# Antibody variants against a ribonuclease P protein

The target is the ribonuclease P protein component of Candidatus Saccharibacteria.

Target sequence: MLERRFRFHGQGGLRWLYRKGRSVSNQHMSLKYSRNASRVHSRFTVVVTKKVYKAAAKRNRIRRRVYEIVRRHWQQIEAPYDIALTVRDPLALVMPPEELSQAVLGLLASARLLKNQQVEGGLK

Starting heavy (HC) and light (LC) variable domains, each numbered sequentially: VH: EVQLQQSGPELVKPGASVKISCKASGYIFTLYSMNWVKQSHGKNLEWIGLINPGDGDTRYNQKFKGKATLTVDKSSRTAYMELLSLTSEDSAVYYCARDNLFLDIFAVWGAGTTVTVSS VL: DIQMTQTTSSLSASLGDRVTISCRASQDVGNNLHWYQQKPDGTVNLLIFYVIVLNSGVPSRFSGSGSGTDYSLTISNLEQEDIATYFCQQTRSTPFTFGGGTKLEIK

This is the structural model for those sequences.
């Protein structure tokens, strides 16, 4: 689980990010991000709305799955950025962990938010 | 474990047809597109097309329209490719490759099926 | 159709070397550029996707770079198991297309 100090808290910061941030998206997921020069570390949040699942337990499971991917690759994510990843596809709940990781990392790479380097876990 | 098991080598005569298979295991067959790739003489890889087993939707490389037909059997979790009116130019290794659910990357490959067309 | 070109068809290097394999697209493919490794026995594996992301289980000595039309795969500290043919692929638009491959051999 990503440490609390690296998570995005508060509605004001999120509202500003959605208004002013850059975006990369596909029909399954999207990123909103903006450089935050006043900070040393990036902040990350995962957004899953009731449109995806009405049940909060299912939304929270998706959030936990994505936060774990982000935690594992934290040193490879560019800093300092405010980053919001929105999950739109309910298959994120059940898809294999490696595929969800590939999808998240692919989206971060498209936003140029990954440093050049390897995926955590290496070869088998 | 995700696996794609392809049918064995085929030796066929010019003008005939051949149907090769790709049996999927370890995942929900109908959620992922299956791609087919031709490799000529251990060299060039050419994308033939894809099929979505969920709805049977296909896309073909224009080069292979009329040559290749892609189908699936959901009950056996098997994808098929039929090659028609074979010539020596169709002699190749043919791969099936499954995508990632959210990305157009060929994440899992079969071992390949050698098709040899000889007179 | 977007044509992918790997001008070096074969490359010889020594163990421990740093090797760079080039790939050029006939037009901008953005981040939709991927690398595959084909072992001598014909086994094909996804190596790198979206230019820079190493697939799970791929050693850290592999890296990717590039943008627009020019892309590279680099192997630092070459090992015996890296004997293979390496293919780039674009998925910006259909038909998806591959480079001609670069066969890597150890001296």
């Amino acid at each position: 689980m990503l440490e609390r100090r690296f998570r995005f808290h508060g509605q004001g910061g999120l509202r500003w990010l959605y208004r002013k941030g850059r975006s990369v998206s596909n029909q399954h997921m999207s990123l909103k991000y903006s450089r935050n020069a006043s900070r040393v570390h990036s902040r990350f949040t995962v957004v899953v709305t009731k449109k995806v699942y009405k049940a909060a337990a299912k939304r929270n499971r998706i959030r936990r799955r994505v936060y774990e991917i982000v935690r594992r690759h934290w040193q490879q994510i560019e800093a300092p950025y405010d980053i919001a990843l929105t999950v739109r596809d309910p298959l994120a709940l059940v898809m294999p962990p490696e595929e969800l990781s590939q999808a998240v990392l692919g989206l971060l790479a498209s936003a140029r938010l990954l440093k050049n380097q390897q995926v955590e876990g290496g070869l088998k | 474990e995700v696996q794609l098991q392809q049918s064995g080598p085929e030796l066929v005569k010019p003008g005939a047809s051949v149907k090769i298979s790709c049996k999927a295991s370890g995942y929900i067959f109908t959620l992922y597109s299956m791609n087919w790739v031709k490799q000529s003489h251990g060299k060039n890889l050419e994308w033939i097309g894809l099929i979505n087993p969920g709805d049977g939707d296909t896309r073909y490389n224009q080069k292979f329209k009329g040559k290749a037909t892609l189908t699936v059997d959901k009950s056996s979790r098997t994808a098929y490719m039929e090659l028609l009116s074979l010539t020596s130019e169709d002699s190749a290794v043919y791969y099936c490759a499954r995508d990632n659910l959210f990305l157009d990357i060929f994440a899992v490959w079969g071992a390949g099926t050698t098709v040899t067309v000889s007179s | 159709d977007i044509q992918m070109t790997q001008t070096t068809s074969s490359l010889s290097a020594s163990l421990g070397d740093r090797v760079t394999i080039s790939c050029r697209a006939s037009q901008d493919v953005g981040n939709n550029l991927h690398w595959y490794q084909q072992k001598p026995d014909g086994t094909v594996n996804l190596l790198i996707f979206y230019v820079i992301v190493l697939n799970s289980g791929v050693p850290s000595r592999f890296s990717g770079s590039g943008s627009g039309t020019d892309y590279s795969l680099t192997i630092s500290n070459l090992e015996q198991e890296d004997i293979a043919t390496y293919f780039c692929q674009q998925t910006r638009s259909t038909p998806f297309t591959f480079g001609g491959g670069t066969k890597l051999e150890i001296k």

All structures and binding changes here are computed predictions, not experimental observations.

## HC Phe102 to Gly

HC Phe102, in CDR-H3, rests against the target's His28, Met29, Asp89, Leu91, Met95 and Ala103. With Gly there, the modelled interaction gets far weaker. No reliable pose emerges, probably because Gly leaves this largely nonpolar patch uncovered.

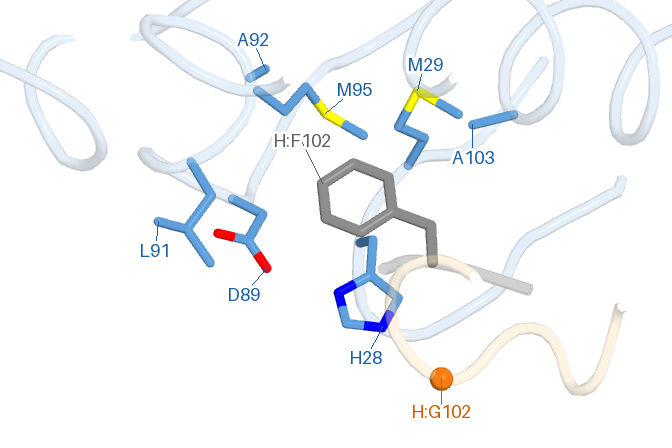
HC Phe102 to Gly, overlaid on the parent's pose near target His28, Met29 and Met95, with the old side chain gray, the new orange and target residues blue. Throughout, dashed lines are the polar contacts of just the one model drawn; some don't hold up in repeat predictions, and the text doesn't count them.

## HC Leu103 to Gly

The neighboring HC Leu103 lies on Gln102 and Ala103 of a target helix. Replacing it with Gly is expected to hurt badly. The complex becomes uncertain, perhaps through lost packing and a floppier loop.

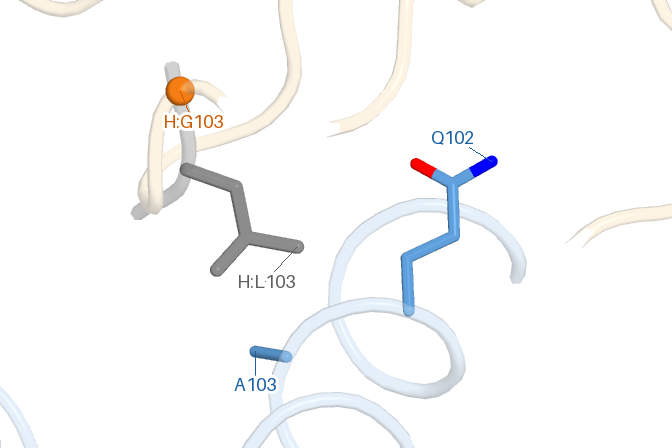
HC Leu103 to Gly beside target Gln102 and Ala103.

## HC Arg98 to Asn and LC Phe49 to Ser

HC Arg98 forms a salt bridge with target Glu99, while the framework residue LC Phe49 leans on target Gln102. Changing both makes the modelled interaction much weaker, with no dependable pose. The lost charge, the lost ring or both could be responsible.

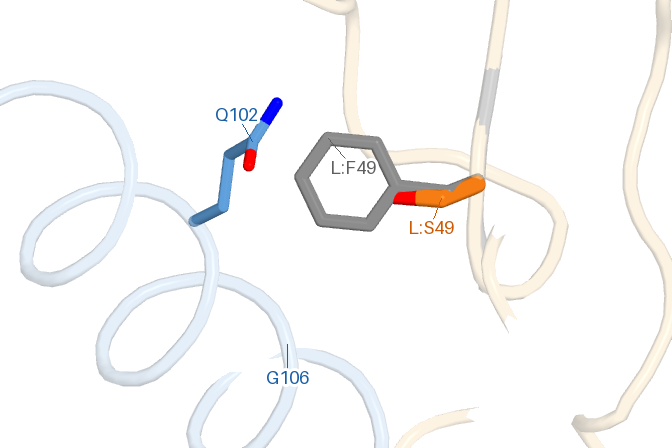
LC Phe49 to Ser, overlaid on the parent's pose, with target Gln102 and Gly106.

## LC Asn32 to Ala

LC Asn32, in CDR-L1, has no lasting contact with the target. Ala is expected to help, and this variant becomes the parent.

Ala makes no steady contact either, but its surroundings shift. LC Asn31 moves its hydrogen bond from the backbone of target Ser110 to that of Ala109. LC Tyr50 settles against target Ser110, and LC Ile52 leaves Ala109. The smaller side chain may let these loops sit better.

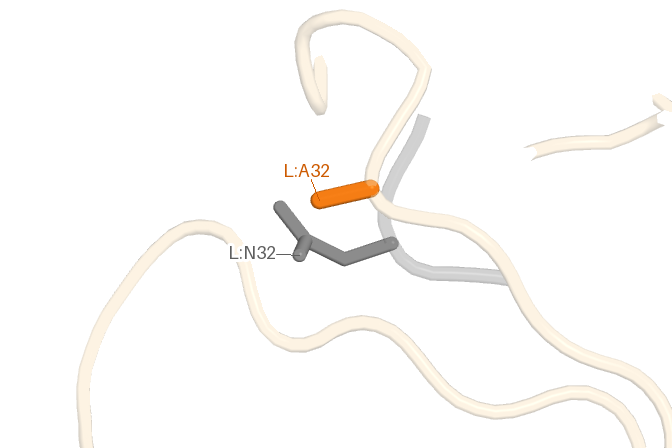
LC Asn32 to Ala, with no target residue near enough to draw.

## HC Phe102 to Leu and HC Leu103 to Phe

This variant swaps the ring covering the target's Met29 and Met95 patch with the Leu on target Gln102 and Ala103. The modelled interaction weakens sharply, and its geometry is unresolved. Both positions stay hydrophobic, so shape probably matters at one or both.

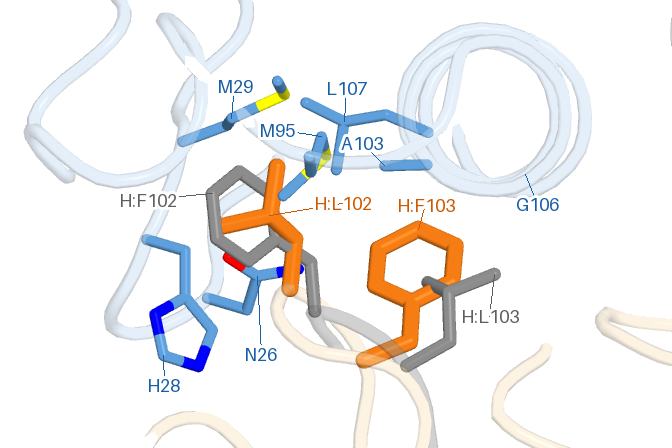
HC Phe102 to Leu and HC Leu103 to Phe, with target residues including His28, Met29, Met95 and Ala103.

## HC Asn100 to His and LC Asn31 to Arg

HC Asn100 hydrogen-bonds to target Gln102 and the backbone of target Glu99. LC Asn31 bonds to target Arg112 and the Ala109 backbone. Together, the replacements are expected to hurt severely.

No trustworthy pose results. The new Arg might repel target Arg112, though this variant alone cannot separate the two changes.

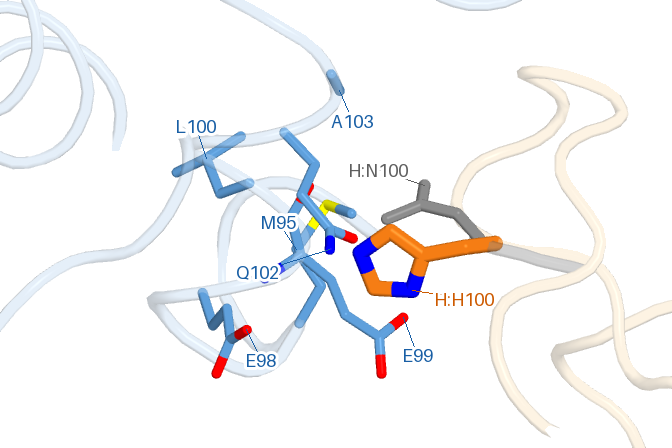
HC Asn100 to His, overlaid on the parent's pose, near target Glu99, Gln102 and Ala103.

## HC Tyr32 to Lys

HC Tyr32, in CDR-H1, both touches and hydrogen-bonds to target Glu99. With Lys, the modelled interaction is far weaker and the binder's placement unclear. A complementary charge apparently cannot stand in for the rigid ring and its hydroxyl.

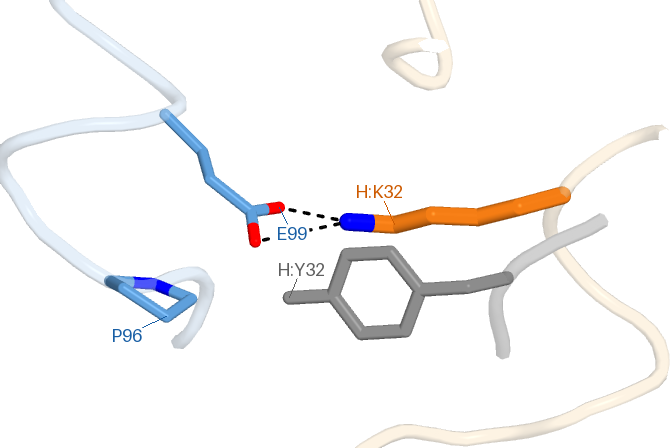
HC Tyr32 to Lys beside target Pro96 and Glu99.

## HC Phe102 to Tyr and HC Leu103 to Val

Here the ring on the target's Met29 and Met95 patch gains a hydroxyl, and the side chain on target Gln102 and Ala103 gets shorter. This is expected to hurt a great deal.

Tyr hydrogen-bonds to target Asp89 but loses the parent's contacts with Leu91 and Ala92, while Val only grazes target Ala103. HC Ile105 now meets target Gln102, and LC Asn31 loses its bond to target Ala109. The new hydrogen bond seemingly cannot offset the poorer packing.

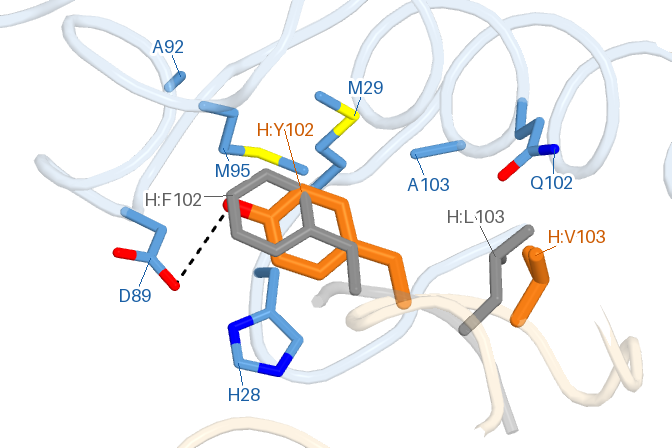
HC Phe102 to Tyr and HC Leu103 to Val, with target residues including Asp89, Met95 and Ala103.

## HC Tyr32 to Lys and LC Asn31 to Glu

In the parent, HC Tyr32 bonds to target Glu99, and LC Asn31 to target Ala109 and Arg112. With both replaced, the modelled interaction gets weaker, so the parent stays.

Lys forms a salt bridge with target Glu99. Glu forms another with target Arg112 and touches Ser110. The setback is smaller than with Lys alone, suggesting that Glu partly compensates, although it is never tried by itself.

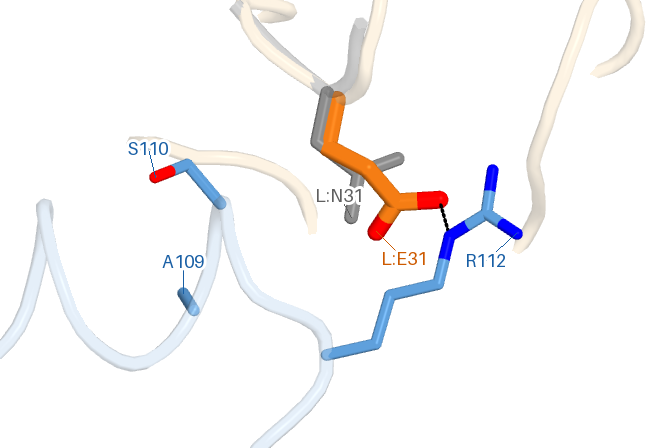
LC Asn31 to Glu with target Ala109, Ser110 and Arg112.

## HC Asn100 to His

This time only HC Asn100, the partner of target Glu99 and Gln102, changes. The modelled interaction gets stronger, and His is carried forward.

His keeps the bond to the Glu99 backbone and, though no longer bonded to Gln102, lies against Glu99, Gln102 and Ala103. Its ring probably covers the helix better. HC Leu103 leaves target Gln102, while backbone hydrogen bonds appear between HC Phe102 and target Asn26, and between LC Ser60 and target Gln118. The result also implicates LC Arg31 in the earlier pairing's loss.

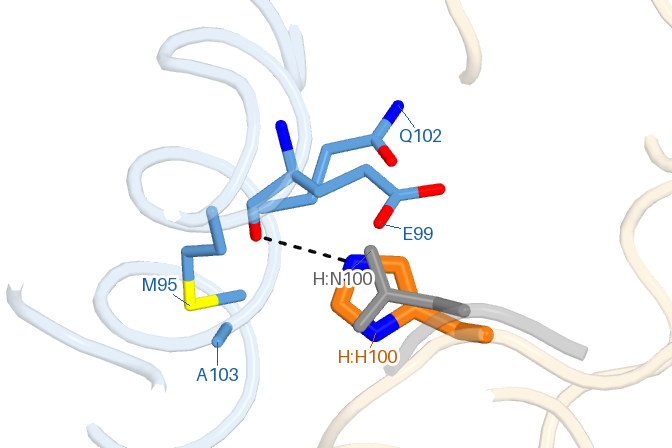
HC Asn100 to His with target Met95, Glu99, Gln102 and Ala103.

## HC Asp55 to Asn and HC Ala107 to Pro

Neither HC Asp55 in CDR-H2 nor HC Ala107 in CDR-H3 steadily touches the target. The pair of replacements is expected to help, and both join the parent.

The new residues also stay off the target. HC His100 gains a hydrogen bond to target Gln102, and HC Leu31 loses contact with target Leu91. Pro might stiffen CDR-H3, but neither replacement can be credited alone.

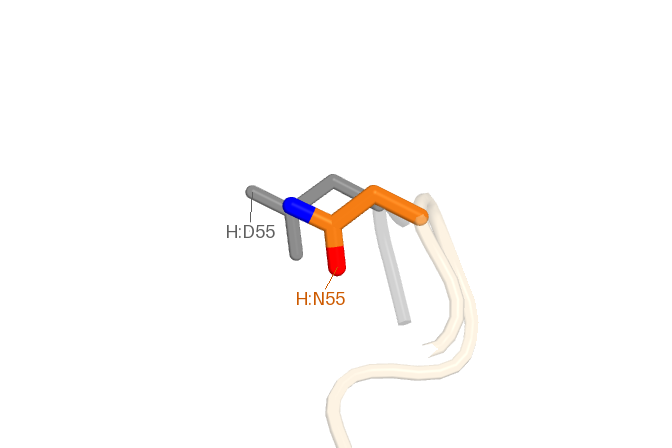
HC Asp55 to Asn, with no target residue within drawing range.

## HC Phe102 to Asn

HC Phe102 still spans the patch around target Met29, Leu91 and Met95. Asn is expected to hurt greatly. It yields no convincing pose, as might follow from putting a small polar group on a broad, mostly nonpolar surface.

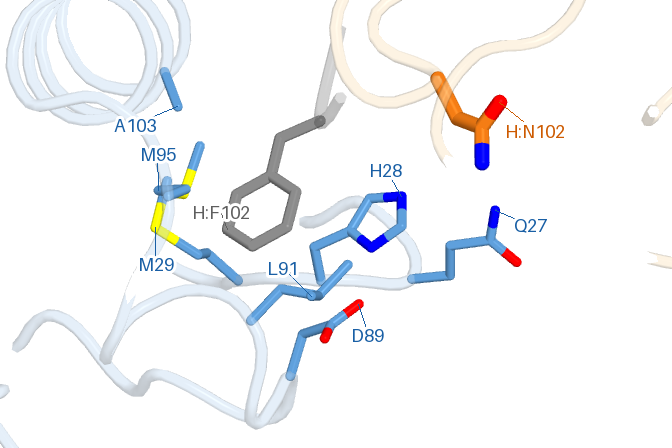
HC Phe102 to Asn, overlaid on the parent's pose, near target His28, Met29 and Met95.

## HC Asp99 to Lys

HC Asp99 sits in CDR-H3 without a persistent target contact. Reversing its charge makes the modelled interaction stronger, giving a new parent.

Lys has no steady partner on the target either. LC Phe49 picks up target Gly106, while LC Leu54 loses backbone hydrogen bonds to target Val119 and Gly121. These contacts do not clearly explain the gain, though a more positive loop may suit the acidic target Glu99.

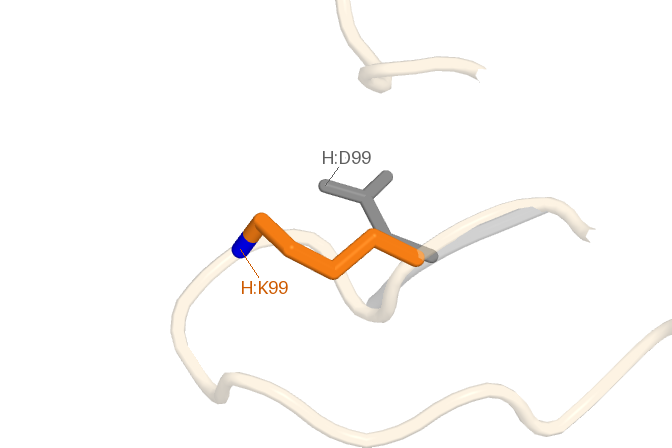
HC Asp99 to Lys, with no target residue close enough to show.

## HC Leu103 to Arg and LC Tyr50 to Leu

HC Leu103 touches target Ala103, and LC Tyr50, in CDR-L2, covers target Gly106 and Ser110. Replacing both leaves the modelled interaction far weaker, without a credible pose. Arg may be too long and charged for this spot, or Leu may cover the flat helix face poorly.

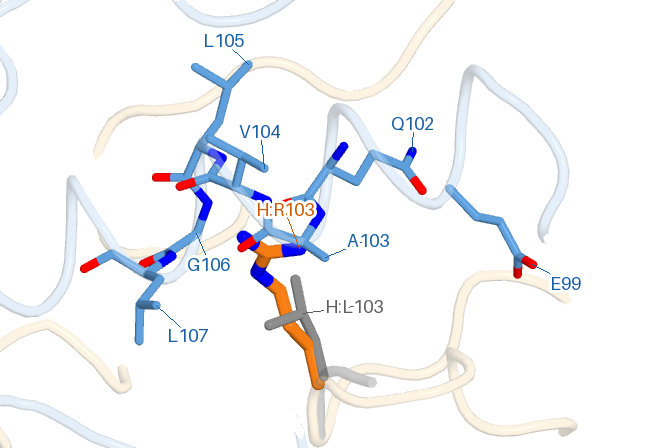
HC Leu103 to Arg, overlaid on the parent's pose, near target Gln102, Ala103 and Gly106.

## The resulting design

The best design carries LC Asn32 to Ala, HC Asp55 to Asn, HC Asp99 to Lys, HC Asn100 to His and HC Ala107 to Pro. Its modelled interaction is far stronger than the starting design's, and its interface is confidently predicted.

Final sequences: VH: EVQLQQSGPELVKPGASVKISCKASGYIFTLYSMNWVKQSHGKNLEWIGLINPGNGDTRYNQKFKGKATLTVDKSSRTAYMELLSLTSEDSAVYYCARKHLFLDIFPVWGAGTTVTVSS VL: DIQMTQTTSSLSASLGDRVTISCRASQDVGNALHWYQQKPDGTVNLLIFYVIVLNSGVPSRFSGSGSGTDYSLTISNLEQEDIATYFCQQTRSTPFTFGGGTKLEIK

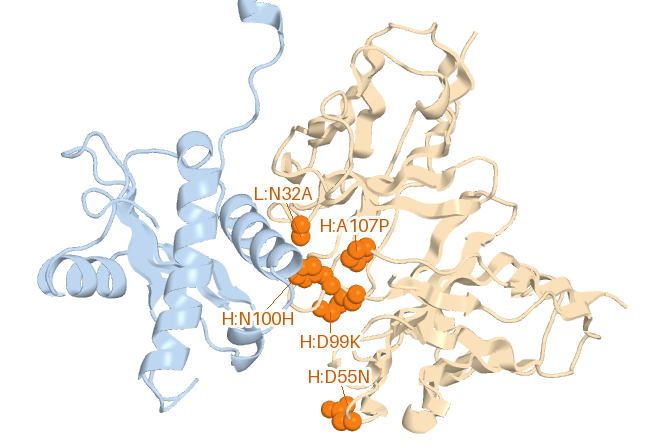
The whole final complex, with the target pale blue, the binder pale orange and side chains that differ from the start as orange spheres.

## What this target wants

The predictions favor Phe at HC 102, covering the target's Met29, Leu91 and Met95 patch, and Leu at HC 103, against target Ala103. Every variant that alters either fares much worse.

Along the target helix, they favor HC Tyr32 and HC Arg98 at Glu99, with HC His100 lying across Glu99, Gln102 and Ala103. The aromatic LC Phe49 and LC Tyr50 cover the stretch from target Gln102 to Ser110, although these two and HC Arg98 are only tested in paired replacements. Near target Arg112, LC 31 suits a hydrogen-bond acceptor such as Asn, or possibly Glu.

Positions without steady contact matter too: the predictions favor a small Ala at LC 32, Lys at HC 99, and HC Asn55 together with HC Pro107. They argue against Arg at LC 31, against shrinking HC 102 or HC 103, and against trading a well-packed ring for a salt bridge.